# Side-Chain Chemistry at a Nanobody Interface with a Phosphatase-Domain Protein

The target is the tyrosine specific protein phosphatases domain-containing protein from Methylococcaceae, shown here as a sequence that may be one domain of it. The binder is a nanobody, and residues in both chains are numbered sequentially along the sequences shown.

Target sequence: MTYQQKDKLFISSLPSLIELERLNKIRGVNSLVNVAGVDIKEIYTESQLLGFTILQYDFADVFTHGNSITDFSKEEKIYVNLYETVSEIEHRIAFANAVKGLKQLLENGQPTLIFCHRGLSRSPLVAASALNFIHDESLTQTIERIHSIQPSAQFTDVGISALLWCRNQLG

Starting nanobody, the first baseline: QVQLQESGGGLVQPGGSLRLSCAASGFLSDYKFLRWYRQAPGEEREFVAFIVPKIDYTNYADSVKGRFTISRDNGKNTLYLQMNSLKPEDTAVYFCVAVDKKLRDSWGQGTQVTVSS

A model of the two together, with the target as the first chain:
Amino acid sequence: MTYQQKDKLFISSLPSLIELERLNKIRGVNSLVNVAGVDIKEIYTESQLLGFTILQYDFADVFTHGNSITDFSKEEKIYVNLYETVSEIEHRIAFANAVKGLKQLLENGQPTLIFCHRGLSRSPLVAASALNFIHDESLTQTIERIHSIQPSAQFTDVGISALLWCRNQLG
Amino acid sequence: QVQLQESGGGLVQPGGSLRLSCAASGFLSDYKFLRWYRQAPGEEREFVAFIVPKIDYTNYADSVKGRFTISRDNGKNTLYLQMNSLKPEDTAVYFCVAVDKKLRDSWGQGTQVTVSS
């Protein structure tokens, strides 16, 4: 099954209508994963959304409260329980469902845009979590892959803990 | 609503030590994160250290690792920052921050630390 191709996953902030139309027309994007915490119907009309598969998940951006990580070569146990400790269970369930939903779209070969408010935290982390699961690769390899798609993506100790927690919950 | 008050700042020579305290009006154990930030004149606020009180997980900015230690005393409901081997670059106003379960920040007023010969 081909689920990760260089032109099948896109990561952004909240897209403008023009940007969304270009992704659809030029890159074939027909699936949207909204993790911005704002209902997509508050942004676009039903006619503007026609033809898209749309998944929406609402969870707090606790990841910005962590400390930035620059060395991903060590998966130390010091990250164990961090995400679970600082997050509420409702948000953990929504995050895990976002990862599962994106993973399924990619495994089905659906060209997909995932977005959050700024495109820097929630959407890159969900994407990293799904791709790490799909490719079963090192964190370093996954983060390099995400940075080739969204160079400004920011990963913290809380965020990496969430990725590892999610692998354990879904694996 | 928690009120936070920092103390223990002052003037110290390079290589010296200071211990900052942050007294809280509410229980610090009820917060998701407890933090120290600092701000030098003309700069943005900079992360220094945090602790997750439930599990005592700590982390530090690279610039202070090995020199600074964050801790707390639940009996006194006080957050601490022990600062050793101080450098002129550590000169700043230091802020205590508590982050609640809704991820809302409560900030103290700050305490000045000046490292100068």

All structures, contacts and effects on binding described here are computed by predictive modelling, and none has been confirmed by experiment.

## 1. R35A

With R35A in place, the binder is predicted to bind the target far worse, so the baseline stands. Arg35 lies in CDR1 of the nanobody, where its side chain hydrogen-bonds to the backbone of the target's His65 and rests against that residue. The mutant has no reliably predicted placement on the target. Alanine is small and uncharged and cannot make that side-chain hydrogen bond, which probably contributes to the loss.

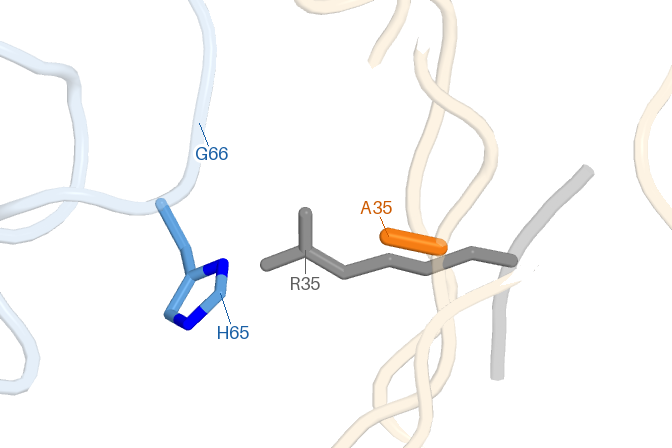
R35A in close-up, with the old side chain in gray, the new one in orange and the target's His65 and Gly66 in blue. Dashes in these pictures mark polar contacts in a single prediction; the description keeps to bonds found in a majority of the models.

## 2. I55V

Bearing the I55V mutation, the binder is predicted to bind much less strongly, and the baseline is kept. Ile55, in CDR2, packs against the target's Thr85. Valine is also hydrophobic and only slightly smaller, yet the model no longer settles on a dependable pose. The shorter side chain may fill the space beside Thr85 less well, but this contact alone does not explain so large an effect.

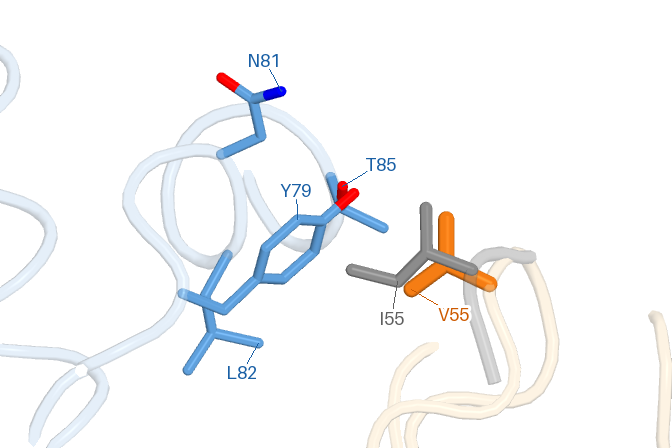
The I55V mutation near the target's Tyr79, Asn81, Leu82 and Thr85.

## 3. L103Y

Set against the baseline, the L103Y mutant is judged the worse binder by prediction, and it is not carried forward. Leu103 belongs to CDR3 and packs on the target's Val62 and His65. Tyrosine brings a larger, aromatic side chain with a polar hydroxyl, and the binding pose becomes uncertain. A plausible inference is that this site suits a compact aliphatic group better than a bulky ring.

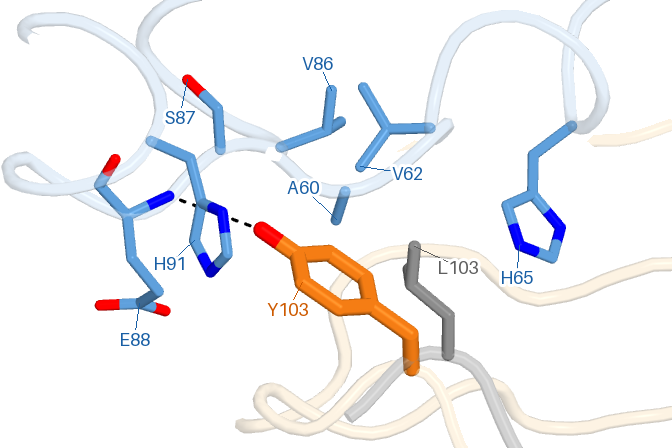
The L103Y mutation with the target's Ala60, Val62, His65, Val86, Ser87, Glu88 and His91.

## 4. L103H

In terms of predicted binding, L103H is a large step backward from the baseline, which remains unchanged. The mutation again replaces the CDR3 leucine that packs on the target's Val62 and His65. Histidine is more polar than leucine, and no trustworthy arrangement of the mutant at the interface emerges. Reduced hydrophobic character beside Val62 is a likely factor.

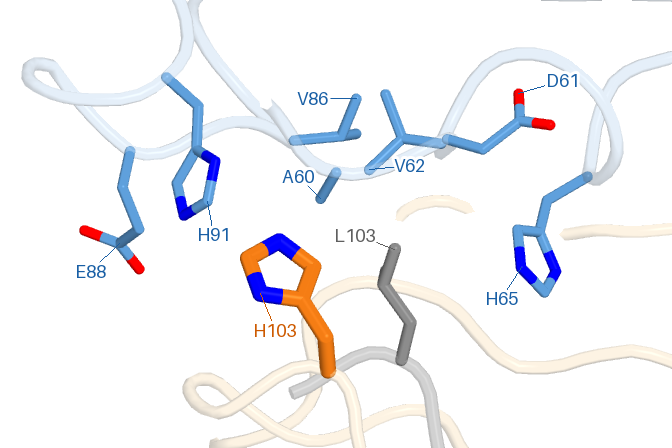
The L103H mutation with the target's Ala60, Asp61, Val62, His65, Val86, Glu88 and His91.

## 5. Y57G

For the Y57G mutant, predicted affinity is far lower than the baseline's, and the mutation is dropped. Tyr57, in CDR2, packs on the target's Ile78 and Leu82 and hydrogen-bonds to Asp157. Glycine has no side chain with which to make any of these contacts, and the mutant's position on the target cannot be assigned with confidence. Losing both the packing and the hydrogen bond plausibly underlies the result.

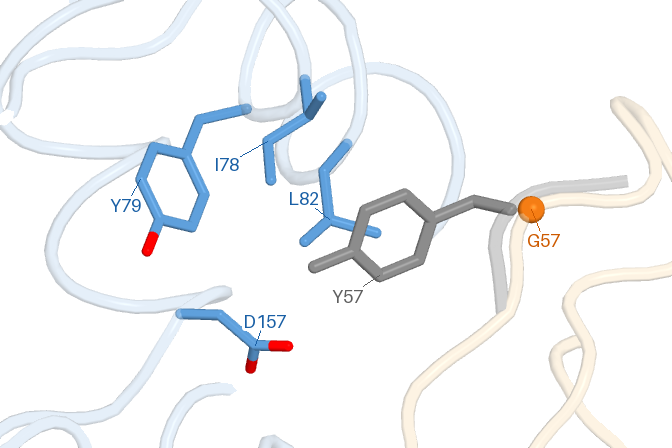
The Y57G mutation, laid onto the earlier design's pose, with the target's Ile78, Tyr79, Leu82 and Asp157.

## 6. Y57S

With Y57S in place, the binder is expected to bind the target far worse, and the baseline stays as it was. The CDR2 tyrosine again gives up its packing on the target's Ile78 and Leu82 and its hydrogen bond to Asp157. Serine retains a hydroxyl but has no aromatic ring, and the predicted complex is poorly defined. A hydroxyl on so short a side chain is apparently no substitute for tyrosine here.

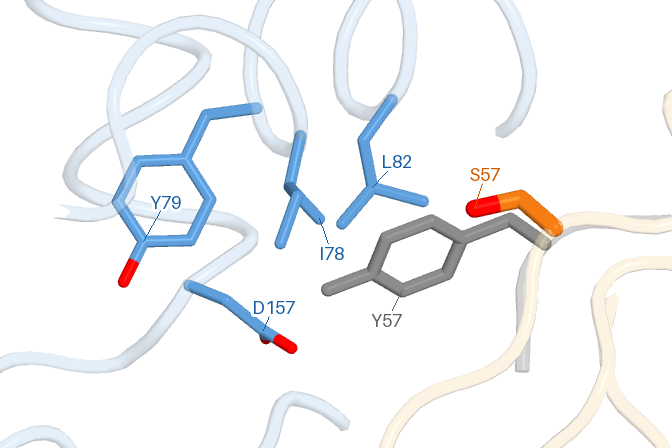
The Y57S mutation with the target's Ile78, Tyr79, Leu82 and Asp157.

## 7. F33E

Bearing F33E, the binder is predicted to bind the target much less strongly, so the mutation is set aside. Phe33, in CDR1, packs against the target's Val62, His65, Val86 and Val158, a largely hydrophobic surface. Glutamate puts a negative charge there, and the model offers no dependable pose. A charged group facing several valines is probably unfavorable.

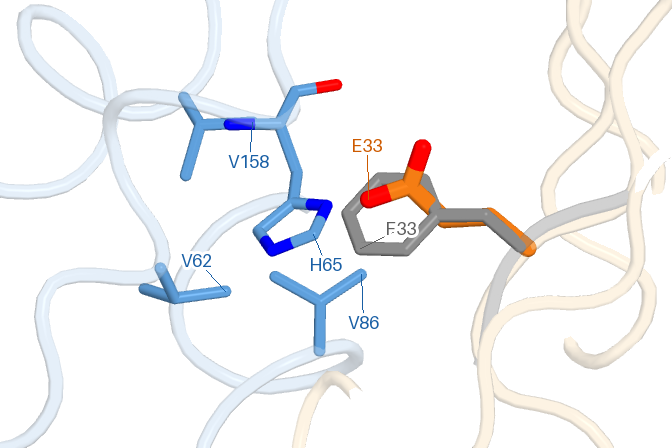
The F33E mutation, laid onto the earlier design's pose, with the target's Val62, His65, Val86 and Val158.

## 8. Y57F

Compared with the baseline, the Y57F mutant is judged a far worse binder by prediction, and the baseline is retained. Phenylalanine keeps the aromatic ring of the CDR2 tyrosine but lacks its hydroxyl, so the side-chain hydrogen bond to the target's Asp157 is no longer possible. The mutant's placement is also uncertain. The likely inference is that the ring is insufficient without the polar group.

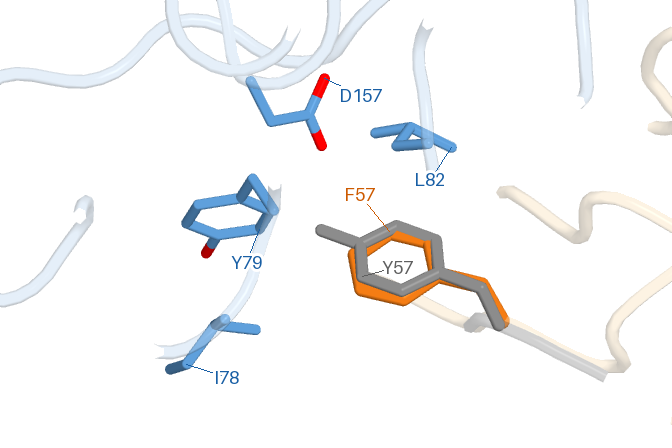
The Y57F mutation with the target's Ile78, Tyr79, Leu82 and Asp157.

## 9. F33L

In terms of predicted binding, F33L falls far behind the baseline and is not kept. Leucine is hydrophobic, like the CDR1 phenylalanine it replaces, but it is not aromatic. The original ring packs on the target's Val62, His65, Val86 and Val158, whereas the mutant yields no well-defined pose. Hydrophobicity alone therefore seems inadequate, and the broader aromatic side chain is probably important.

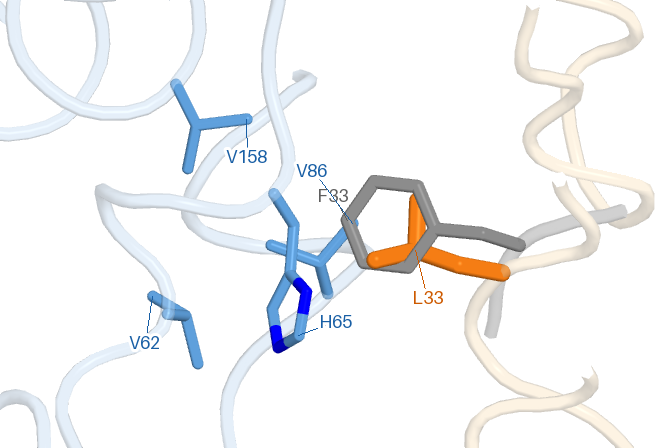
The F33L mutation with the target's Val62, His65, Val86 and Val158.

## 10. V99T

For the V99T mutant, predicted affinity is higher than the baseline's, and this mutant becomes the new baseline. Val99 sits in CDR3 and packs on the target's His65. Threonine is similar in size but carries a hydroxyl, and it keeps the same packing contact. No new hydrogen bond to the target appears, so the listed contacts do not explain the gain.

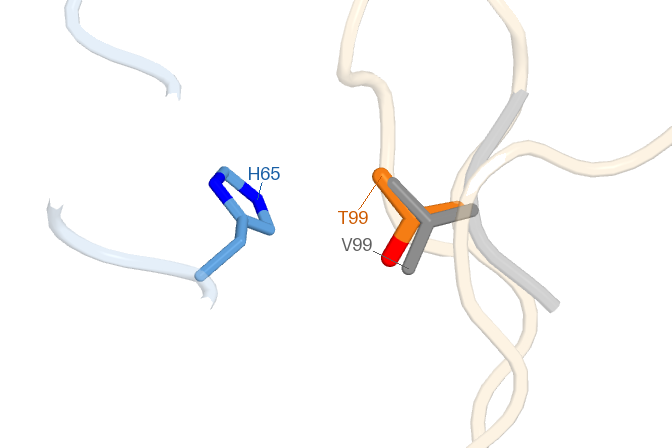
The V99T mutation beside the target's His65.

## 11. F50Y

With F50Y added, the binder is predicted to bind the target far better, and the mutation is carried forward alongside V99T. In the previous baseline, Phe50 of CDR2 packs on the target's Gly66, Asn67 and Asp157. Tyrosine keeps the packing on Gly66 and Asp157, gives up that on Asn67, and gains a hydrogen bond to Asp157. The added hydroxyl, on a ring that is otherwise retained, is the likely source of the improvement.

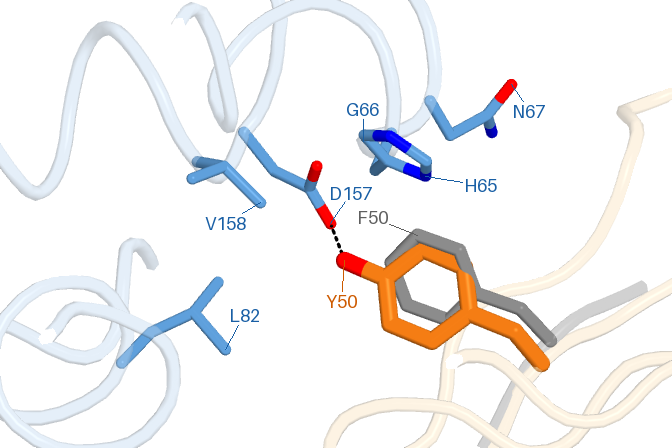
The F50Y mutation with the target's His65, Gly66, Asn67, Leu82, Asp157 and Val158.

## 12. L103D

Bearing L103D, the binder is predicted to bind much less strongly, and the baseline keeps its leucine. Leu103 packs on the target's Val62 and His65, while Asp103 makes only faint contact with Ala60, Val62 and His65. Elsewhere, the binder's Lys32 loses its salt bridge with the target's Glu88 and exchanges a side-chain hydrogen bond to the backbone of Thr85 for one to the backbone of Val86. A short, charged side chain is probably a poor replacement for leucine's hydrophobic packing.

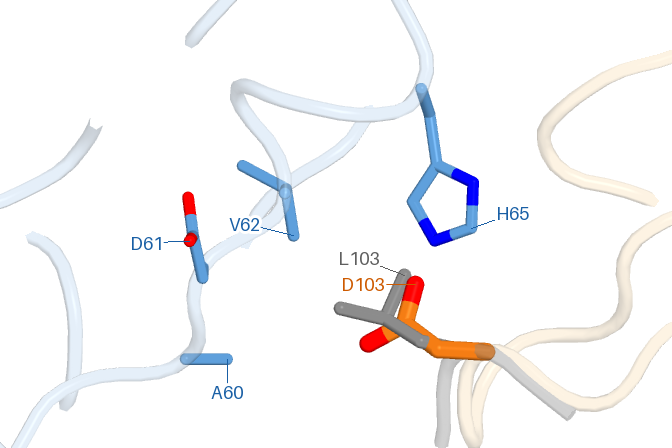
The L103D mutation with the target's Ala60, Asp61, Val62 and His65.

## 13. L103Q

Judged against the baseline, the L103Q mutant is predicted to be a far worse binder, and it is discarded. Gln103 still packs on the target's Val62 and replaces the packing on His65 with a hydrogen bond to that residue. This new polar contact does not rescue the prediction. The inference is that hydrophobic contact matters more at this CDR3 position than an added hydrogen bond.

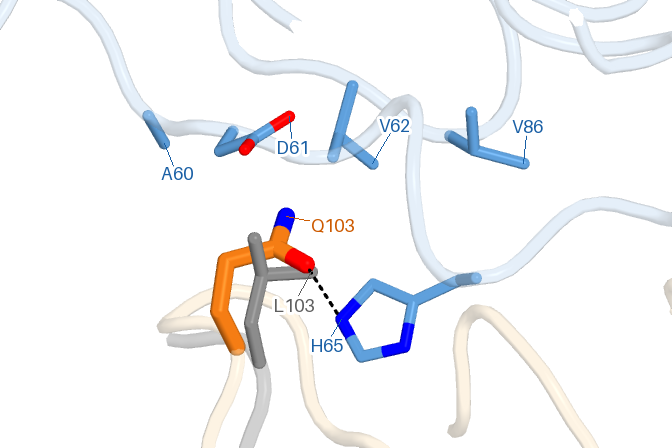
The L103Q mutation with the target's Ala60, Asp61, Val62, His65 and Val86.

## 14. Y50W

In terms of predicted binding, Y50W is a large step backward from the baseline, which keeps Tyr50. That CDR2 tyrosine packs on the target's Gly66 and Asp157 and hydrogen-bonds to Asp157. Tryptophan is aromatic but bulkier and has no hydroxyl, and the mutant's pose is unreliable. Its size, the missing hydroxyl or both may be responsible.

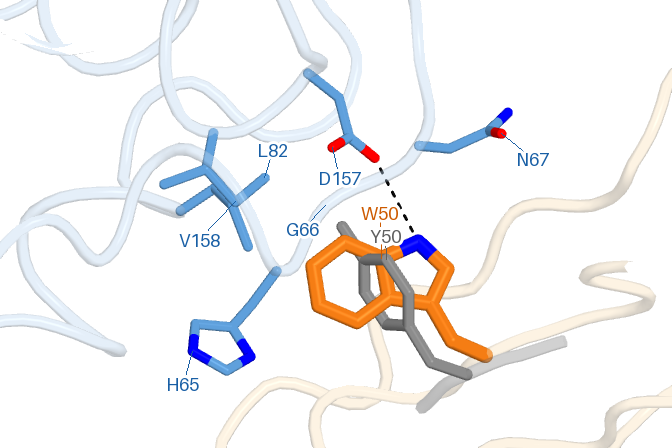
The Y50W mutation with the target's His65, Gly66, Asn67, Leu82, Asp157 and Val158.

## 15. Y50N

For the Y50N mutant, predicted affinity is far lower than the baseline's, and Tyr50 is again retained. Asparagine is polar but much smaller than tyrosine and has no ring. It holds no lasting contact with the target, so both the packing on Gly66 and Asp157 and the hydrogen bond to Asp157 disappear. Polarity without an aromatic ring is probably not enough here.

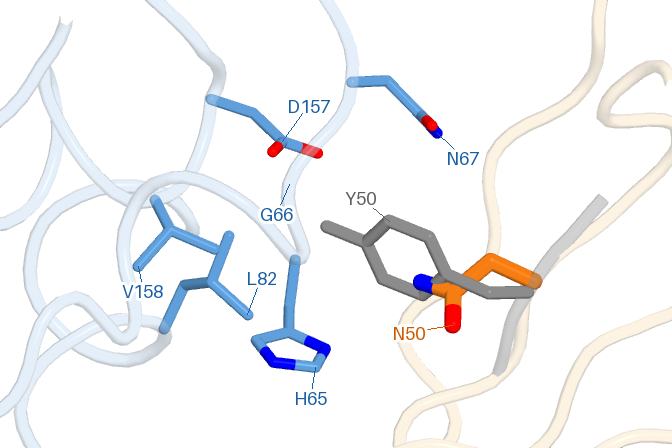
The Y50N mutation with the target's His65, Gly66, Asn67, Leu82, Asp157 and Val158.

## 16. N59K

With N59K in place, the binder is expected to bind the target worse, and the baseline is unchanged. Asn59, in CDR2, packs on the target's Asn67 and hydrogen-bonds to both Asn67 and Asp157. Lys59 keeps only the packing. Nearby, the binder's Tyr60 loses its backbone hydrogen bond to Asn67, although Tyr50 gains packing on that residue. The lost hydrogen bonds plausibly outweigh the added contact.

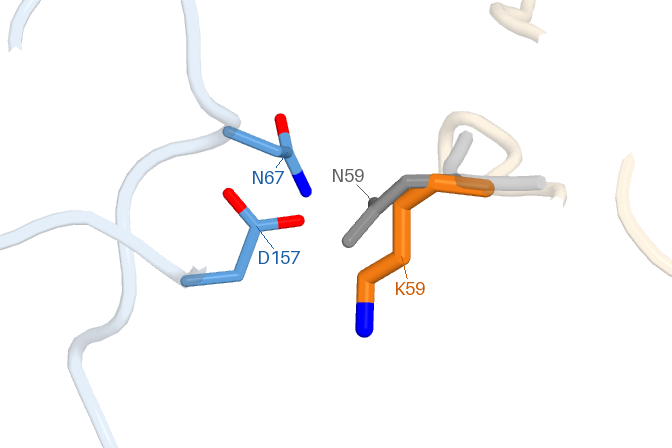
The N59K mutation with the target's Asn67 and Asp157.

## 17. Y57K

Bearing Y57K, the binder is predicted to bind the target less strongly, and the mutation is not adopted. In the baseline, Tyr57 packs on the target's Tyr79 and Leu82 and hydrogen-bonds to Asp157. Lys57 retains the packing on Leu82 and hydrogen-bonds to the backbone of Ile78, but loses the other contacts. The binder's Phe33 also loses packing on Val62, and its Lys65 comes close to the target's like-charged Lys74. Replacing an aromatic side chain with a flexible, charged one probably costs more than the new hydrogen bond returns.

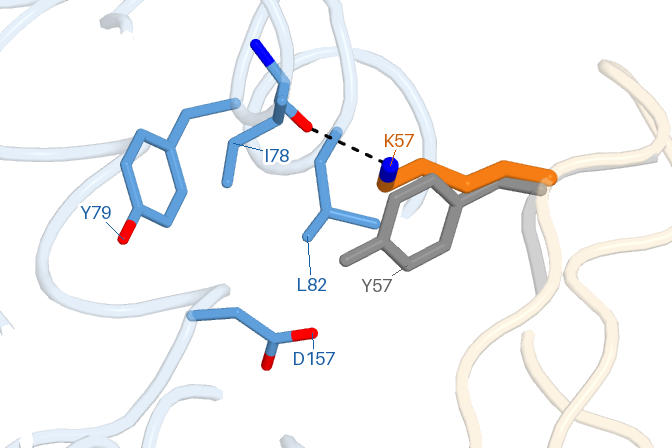
The Y57K mutation with the target's Ile78, Tyr79, Leu82 and Asp157.

## 18. N59T

Compared with the baseline, the N59T mutant is judged the better binder by prediction, and it becomes the new baseline. Thr59 keeps the packing on the target's Asn67 and the hydrogen bond to it, but gives up the one to Asp157. Retaining the link to Asn67 fits the result, yet the contacts do not show why losing a hydrogen bond should accompany a gain.

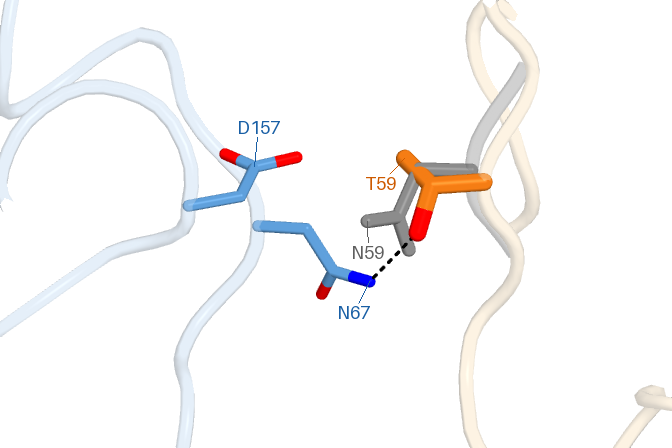
The N59T mutation with the target's Asn67 and Asp157.

## The best design

The best design overall is this last mutant, which combines V99T, F50Y and N59T. It is predicted to bind far better than the starting nanobody, with a confidently modelled interface.

Final nanobody: QVQLQESGGGLVQPGGSLRLSCAASGFLSDYKFLRWYRQAPGEEREFVAYIVPKIDYTTYADSVKGRFTISRDNGKNTLYLQMNSLKPEDTAVYFCVATDKKLRDSWGQGTQVTVSS

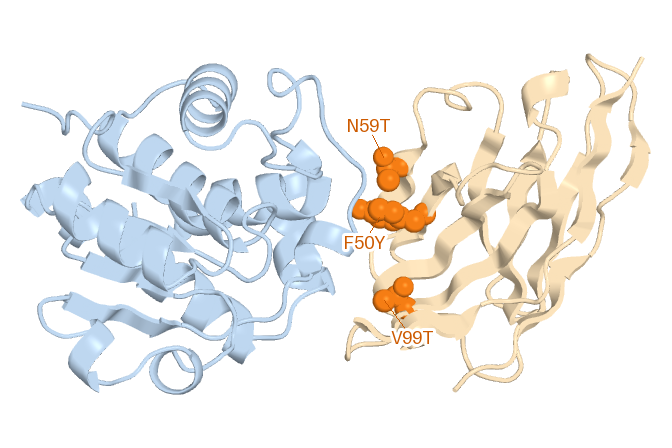
The whole final complex, with the target in pale blue, the binder in pale orange and the side chains that differ from the start as orange spheres.

## What this target wants from a binder

The predictions favor an aromatic, hydrophobic side chain at position 33, set against the target's Val62, His65, Val86 and Val158; neither leucine nor glutamate suffices. Nearby, leucine is favored at position 103. Tyrosine, histidine, glutamine and aspartate all fare worse there, even when a new hydrogen bond forms.

Around the target's Asp157, tyrosine is favored at positions 50 and 57, where it offers both a ring and a hydroxyl. Removing either feature is predicted to be costly, and lysine at 57 is also unfavorable. At position 59, a small polar side chain that keeps its hydrogen bond to Asn67 is preferred over lysine, with threonine ahead of asparagine for reasons that remain unclear.

Arginine at 35 is worth keeping for its contacts with His65, as alanine is strongly disfavored. Isoleucine at 55 also appears sensitive to trimming, though its single contact leaves the cause open. Threonine is favored over valine at 99, but no contact accounts for the benefit. Overall, the predictions advise against placing charge on the valine-rich surface, shortening the tyrosines near Asp157, or assuming that a new hydrogen bond will repay lost packing.